# Editing a minibinder against a single-stranded DNA-binding protein

The surface this minibinder covers has two parts: a tyrosine-bearing helical patch beside a strand, and an acidic tail dotted with aromatic rings. Both belong to the single-stranded DNA-binding protein of a Chloroflexota bacterium.

Target: MAYYVKTIFIGYLGKDAELSVTSSDNEFVKFSVAVNDRNGKTTWYNCMMRQSKYAKSVMPYLVKGKQVLVEGSLSASAYVDKSGEPRVSLTVWVDSVTLLGASHTRDIETDAIEFDEDNNYEYPF

Starting binder: DEFRDLVREFLRILERAAGRISRREYRRLRREAEALLAAGAGGTIEKVRAKIRFLRHMKAEAYNFFGNTEAADAMADVLERMEEVLRRELRRLQ

Co-folded model of the target and the binder:
């Protein structure tokens, strides 16, 4: 019996990603992503990415305000908050996170200009 | 030398996998690797530290461009070995 679930979204991190360890000693990189729809509603996705070479390499760039494209499997669970109201927790088990472009300050290598082989760029070494 | 041999190994992996990414992404990684090849492992403490940070940036780029793939893992492994060479150089300078 096969199943498949894929959720894909673009959004912004609400705060820096954190390393978390479960009760079974598995390490995850955790981060929350806000997605704003056309009606002004914000949906928060709690992203969990298993620790790996991949996760270690991208985690330093998963900082507050970073725009990302996330692909993963969505899991939703209901709970009742302190005031008795039903709430939904959205968790995404991350397969891939892509760091999207960012500030108005451009990396020289990301400009669309057709560079010749002259080094108009200065490396810090 | 060991550092430049590792940069050349990175370039070989990049060339084999180049068809999986855009021309812009390929040129960015290639140009970065060629800058490291020209610079080598030496330099001032500040320059060596800058190269280490740059290698970590390149690992993130490799995964961003290639995804979580065997090719990106192979590139990241070579970048980690380059970093180890630079850390030895940094200890020698301190």
């Amino acid at each position: 019996m096969a199943y498949y679930v894929k959720t894909i979204f673009i959004g912004y991190l609400g705060k820096d990603a954190e390393l978390s360890v479960t009760s079974s000693d598995n390490e995850f990189v955790k981060f929350s992503v806000a997605v704003n729809d056309r009606n002004g509603k914000t949906t928060w996705y709690n992203c969990m990415m298993r620790q790996s070479k991949y996760a270690k390499s991208v985690m330093p760039y998963l900082v507050k305000g970073k725009q990302v494209l996330v692909e993963g499997s969505l899991s939703a669970s209901a709970y009742v908050d302190k005031s008795g109201e039903p709430r939904v927790s959205l968790t995404v088990w991350v397969d891939s996170v892509t760091l999207l472009g960012a500030s108005h300050t451009r990396d020289i290598e990301t400009d669309a200009i057709e560079f010749d082989e002259d080094n108009n760029y200065e490396y810090p070494f | 030398d060991e550092f430049r041999d590792l940069v050349r190994e990175f370039l070989r992996i990049l060339e084999r996998a180049a068809g999986r990414i855009s021309r812009r992404e390929y040129r960015r990684l290639r140009r970065e690797a060629e800058a490291l090849l020209a610079a080598g492992a030496g330099g001032t403490i500040e320059k060596v530290r800058a190269k280490i940070r740059f290698l970590r940036h390149m690992k993130a780029e490799a995964y961003n461009f290639f995804g979580n793939t065997e090719a990106a893992d192979a590139m990241a492994d070579v970048l980690e070995r380059m970093e180890e060479v630079l850390r030895r150089e940094l200890r020698r300078l301190q």

Binder helices 2 and 3 cradle the tail's Y123 and F125, while the far end of helix 3 meets target Y54, S57, Y61 and L99.

Every structure and binding outcome here is a computer prediction, not a measurement. Each variant is built from and compared with the template, the best design so far.

## R53K+H57F

Does R53K+H57F leave binding unchanged?

Prediction: No, binding goes up, and both edits enter the template. On helix 3, H57 only grazes target Y61, whereas F57 nestles against Y61, I113 and F115. The new lysine brushes target T110. A phenyl ring plausibly suits that hydrophobic cluster, but neither edit is tested alone.

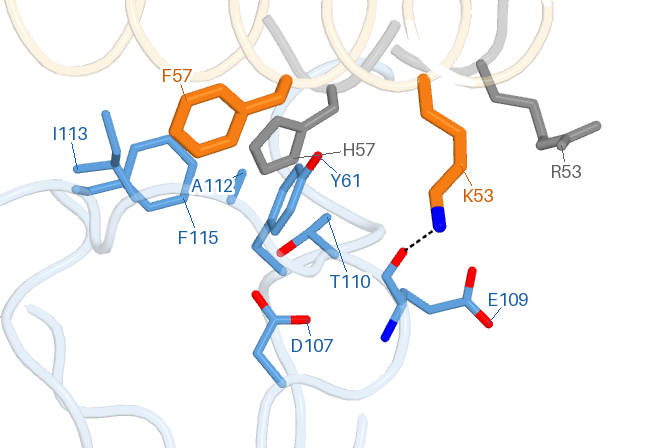
R53K+H57F near target Y61, T110, I113 and F115, with old side chains gray, new ones orange and target residues blue. Here and below, any dashes link polar atoms that lie close in one sampled model; some don't hold up in repeat predictions, and the text doesn't count them.

## E32D

Any binding penalty from E32D?

Prediction: None, and no bonus either. On helix 2, glutamate rests against target Y123, while the shorter aspartate hydrogen-bonds to it. The trade appears even, and the template keeps E32.

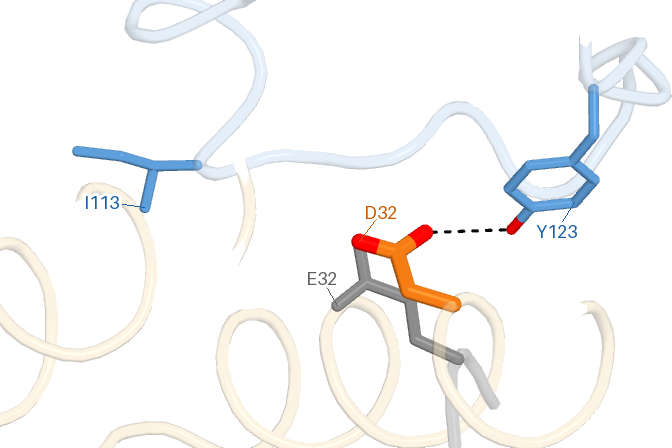
E32D beside target I113 and Y123.

## F54W

Does F54W make the binder stick better?

Prediction: No, it makes binding far worse. Binder F54, on helix 3, lies against target Y123 and F125. With tryptophan, no reliable bound arrangement emerges, perhaps because the double ring is too bulky for this space.

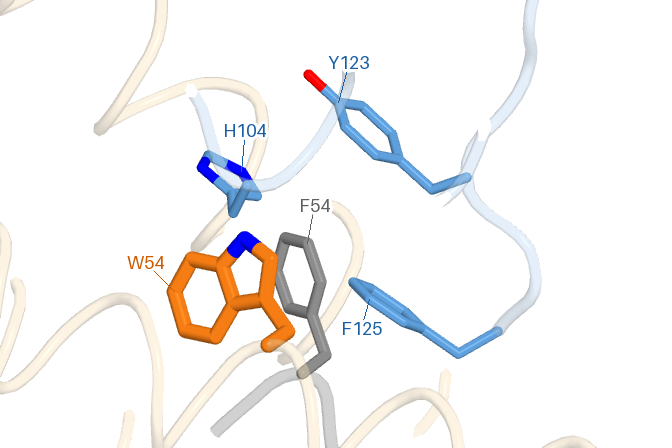
F54W with target H104, Y123 and F125.

## A50G

Is binding unchanged by A50G?

Prediction: Yes, essentially unchanged. Removing this helix 3 methyl group loosens its contact with target P124, but binder F54 now reaches that proline, which may compensate. A50 stays.

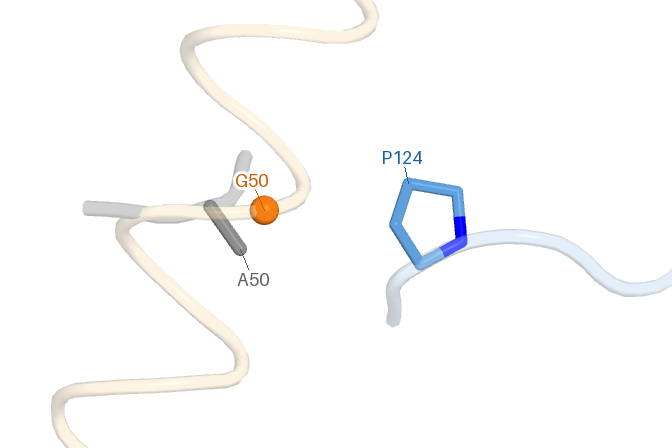
A50G next to target P124.

## R31K

Does R31K carry a binding penalty?

Prediction: None, but no bonus. On helix 2, arginine skims target Y123, and lysine skims both N119 and Y123. The binder shifts, losing R28's hydrogen bond to the target E114 backbone and F57's contacts with target I113 and F115. Why this costs so little is unclear. R31 stays.

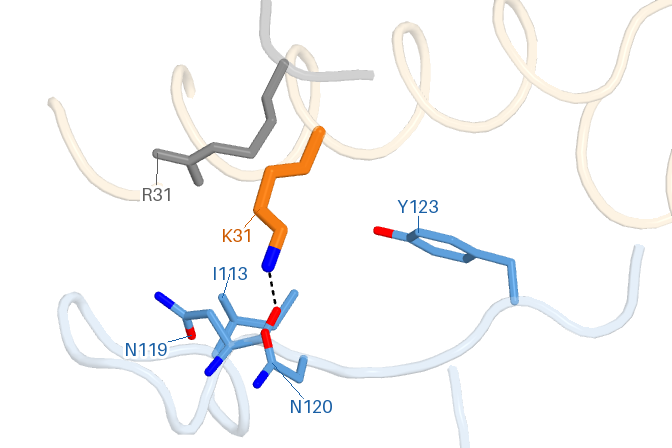
R31K among target I113, N119, N120 and Y123.

## A76V

Does A76V help the binder hold on?

Prediction: Yes, it improves binding and joins the template. Alanine on helix 4 has no lasting target contact, while valine leans on target K53, and binder F54 gains contact with target I113. The larger side chain may supply a useful surface for the lysine's hydrocarbon stem.

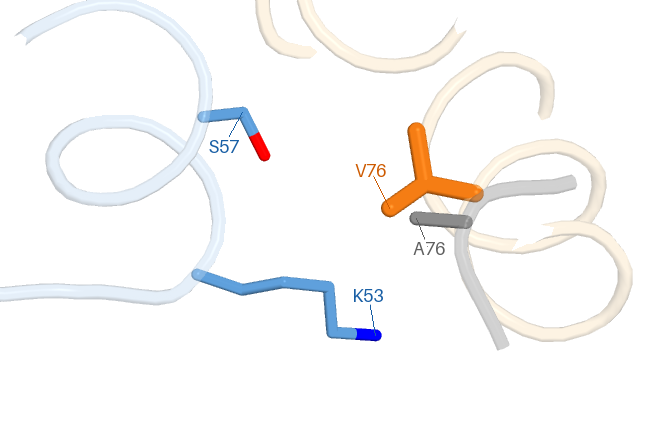
A76V near target K53 and S57.

## E61Q+A62V

Does E61Q+A62V leave binding where it is?

Prediction: No, binding goes up, and both edits are carried forward. Neither helix 3 position steadily touches the target before or after, and binder F54 loses target I113, so contacts do not explain the gain. Removing a negative charge near an acidic tail could help, as could altered packing within the binder.

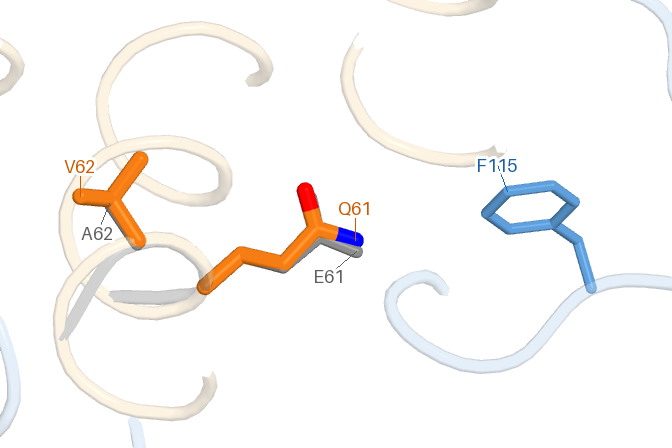
E61Q+A62V with target F115.

## R28Y

Any binding penalty from R28Y?

Prediction: Yes, a penalty. Either side chain on helix 2 sits against target F115, and the variant even adds contacts from binder N64 to target I113 and binder F65 to target F115. One possible reason for the loss is that arginine's positive charge better suits the acidic tail.

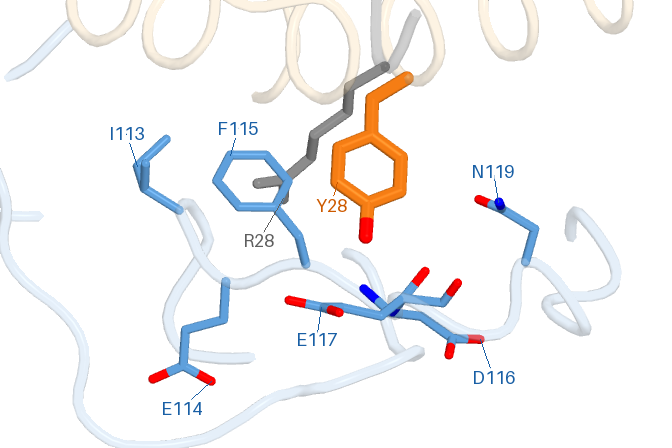
R28Y alongside target E114, F115, D116 and E117.

## N64D

Would N64D make the binder stick better?

Prediction: No, binding gets much worse. N64, on helix 3, touches target T98 and L99 and hydrogen-bonds to the L99 backbone. The variant has no dependable placement. Aspartate has a similar shape, but its charged side chain cannot donate a hydrogen bond, which probably matters here.

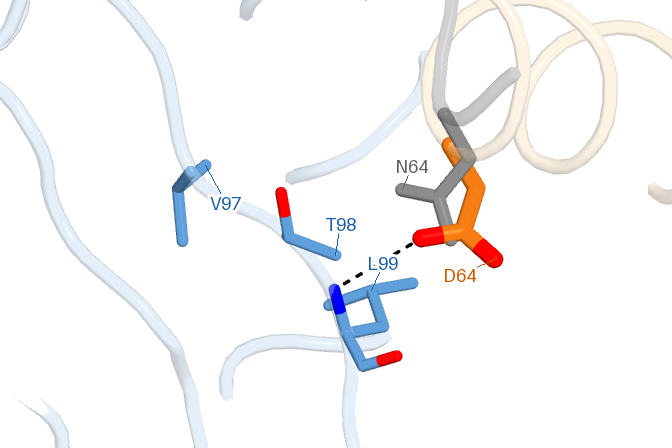
N64D beside target V97, T98 and L99.

## D73E

Does D73E leave binding unchanged?

Prediction: No, binding drops sharply. Both acids, on helix 4, only graze target K53. Binder E80 gains a salt bridge to that lysine, while hydrogen bonds from binder R31 to target N119 and the binder F57 backbone to target Y61 disappear. The extra length may unsettle the wider interface.

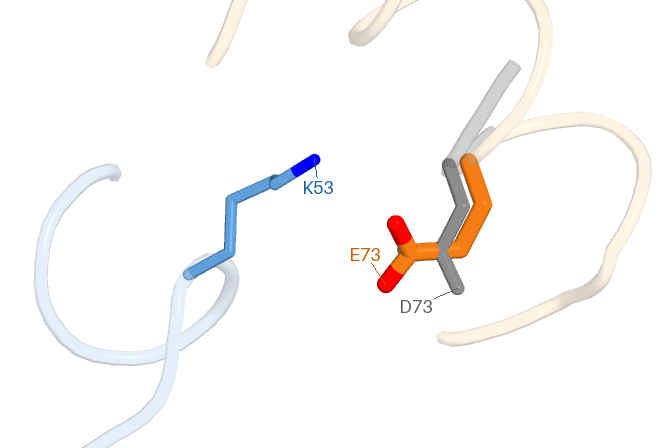
D73E near target K53.

## N64E

Is there a binding penalty for N64E?

Prediction: Yes, a heavy one. Asparagine's hold on target T98 and L99 gives way to an uncertain complex. As with aspartate, an acid seems a poor substitute for a neutral amide against this strand's backbone.

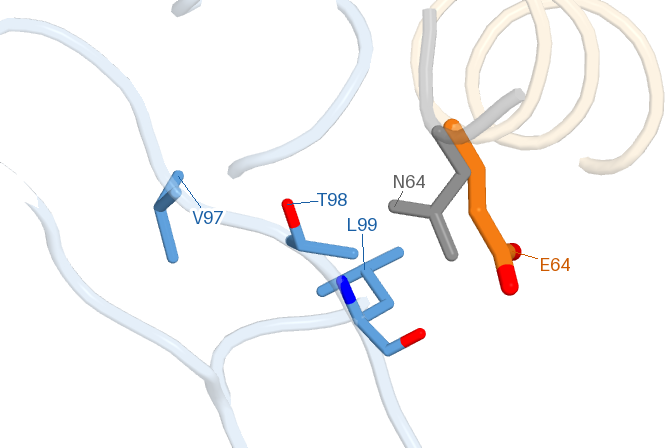
N64E with target V97, T98 and L99.

## Y63N

Does Y63N improve the binder's grip?

Prediction: No, it makes binding far worse. The helix 3 tyrosine lies against target Y54 and S57, and with asparagine the binder cannot be placed reliably. A small polar group probably cannot replace the ring's broad surface.

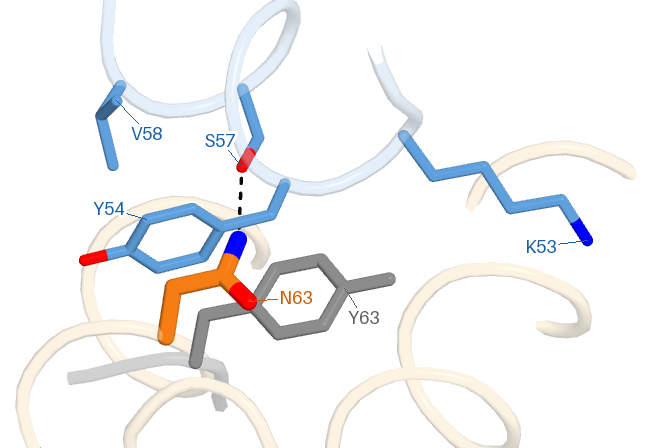
Y63N facing target K53, Y54, S57 and V58.

## F54Y

Is binding the same after F54Y?

Prediction: Yes, about the same. Tyrosine preserves the contacts with target Y123 and F125, although binder R31 loses target N119. Given the tryptophan result, this site seems to favor a single ring, with or without a hydroxyl. The template keeps F54.

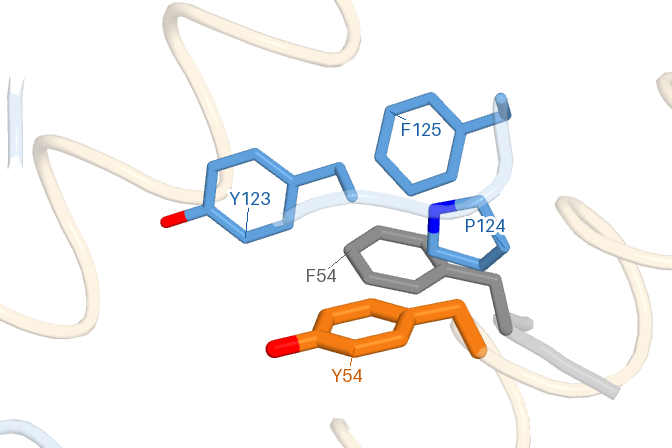
F54Y beside target Y123, P124 and F125.

## E32D+N68P

Any binding cost to E32D+N68P?

Prediction: None, and no gain, so neither edit is kept. Binder D32 retains contact with target Y123 and adds a hydrogen bond. In the binder loop, P68 touches target Y54 as asparagine does, plus S96. Binder F54 picks up target I113, but R31's loss of target N119 may offset these additions.

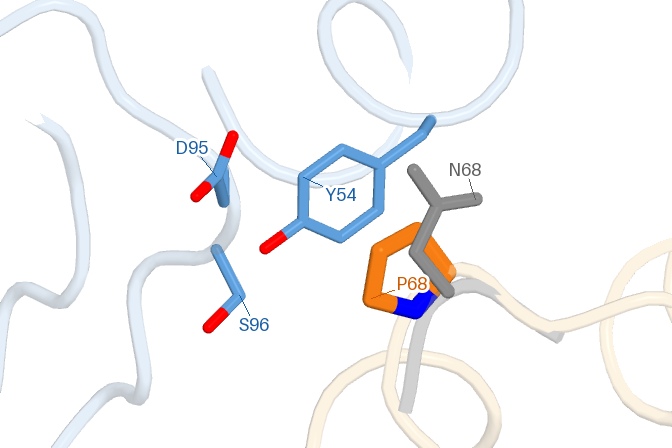
N68P near target Y54, D95 and S96.

## K59T+D73Y

Does K59T+D73Y make the binder stick better?

Prediction: No, binding is far worse. Binder K59 on helix 3 and D73 on helix 4 only brush target S57 and K53, respectively, yet the variant finds no convincing fit. Such light contacts do not explain the drop, and either edit could be responsible.

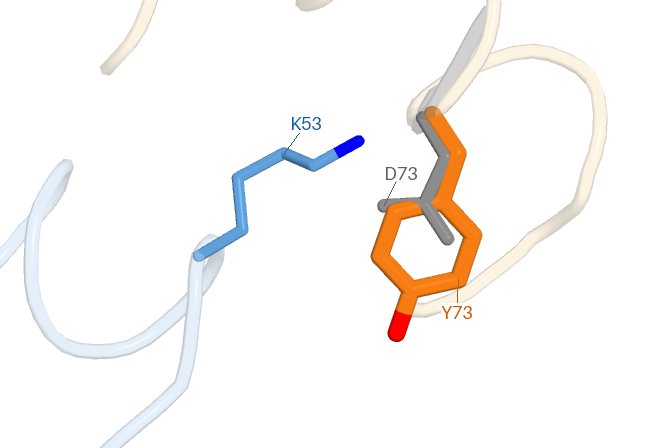
D73Y near target K53, with the variant laid onto the template's pose.

## A60V

Does A60V leave binding unchanged?

Prediction: No, binding falls steeply. Both side chains meet target Y61 from helix 3. Binder N68 gains a hydrogen bond to the target D95 backbone, but binder R31 loses target N119, and the binder F57 backbone loses its bond to target Y61. Valine may wedge apart a closely fitted patch.

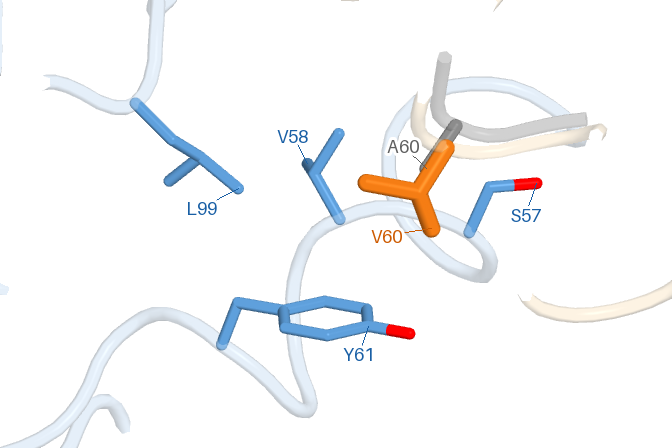
A60V among target S57, V58, Y61 and L99.

## Q61N

Any binding penalty from Q61N?

Prediction: Yes, a large one. Binder Q61 has no persistent target contact, yet shortening it leaves the complex poorly defined. Asparagine favors helices less than glutamine or glutamate does, so it may destabilize helix 3.

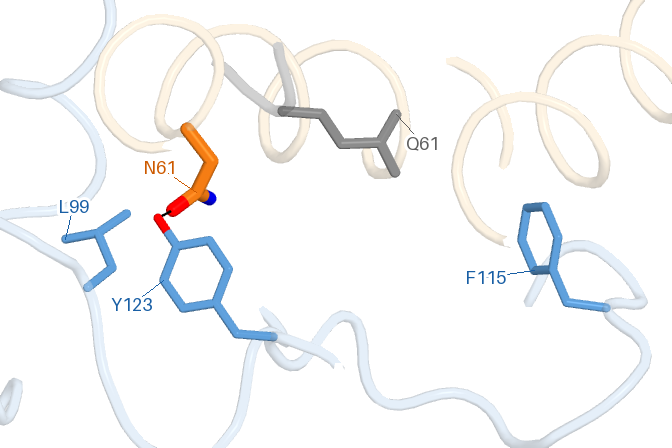
Q61N with target L99, F115 and Y123.

## E25Q

Does E25Q help the binder stick?

Prediction: Yes, it improves binding and enters the template. Neither residue at this helix 2 position steadily touches the target. Nearby binder R28, however, gains hydrogen bonds to the backbone of target E114, F115 and E117, while binder R31 loses target N119. Removing the negative charge may free R28 to engage the tail.

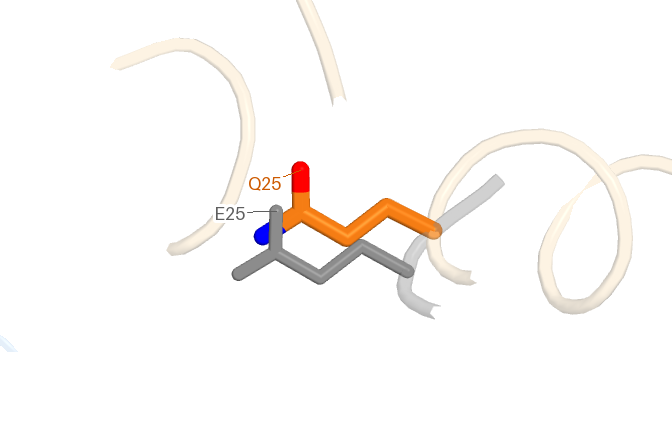
E25Q, with no target residue close enough to draw.

## The resulting design

The best design overall carries E25Q+R53K+H57F+E61Q+A62V+A76V and is predicted to bind far better than the start, with a confidently modelled interface.

Final binder: DEFRDLVREFLRILERAAGRISRRQYRRLRREAEALLAAGAGGTIEKVRAKIKFLRFMKAQVYNFFGNTEAADAMVDVLERMEEVLRRELRRLQ

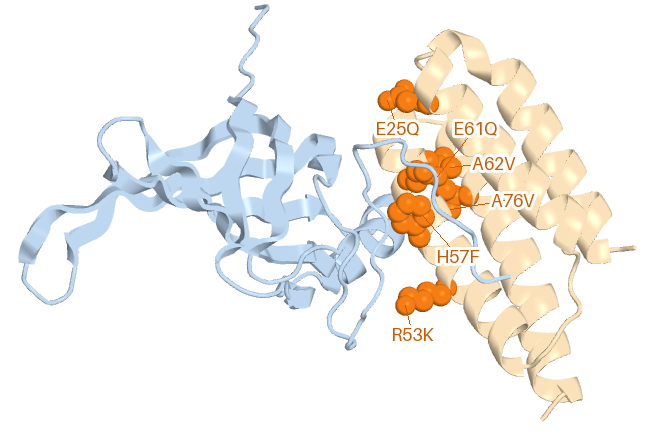
The whole final complex, with the target pale blue, the binder pale orange and side chains that differ from the start as orange spheres.

## What this target wants

Along the target's tail, the predictions favor single aromatic rings and positive charge. Binder position 54 takes phenylalanine or tyrosine against target Y123 and F125, and binder F57, introduced in a paired edit, meets target I113 and F115. In the final model, binder R28 holds the tail's backbone, while binder R31 and K53 form salt bridges with target D118 and E109, respectively.

On the helical patch and strand, they favor the binder's N64 amide against the target L99 backbone, its Y63 ring against target Y54, and its small A60 against target Y61. Binder V76 and D77 give target K53 a hydrophobic contact and a salt bridge.

The predictions argue against tryptophan at binder position 54, valine at 60, acids at 64, tyrosine at 28 and asparagine at 63. Binder positions with little direct contact matter too: the favored design has glutamine at 25 and 61 and aspartate at 73, and even the conservative edits Q61N and D73E are best avoided.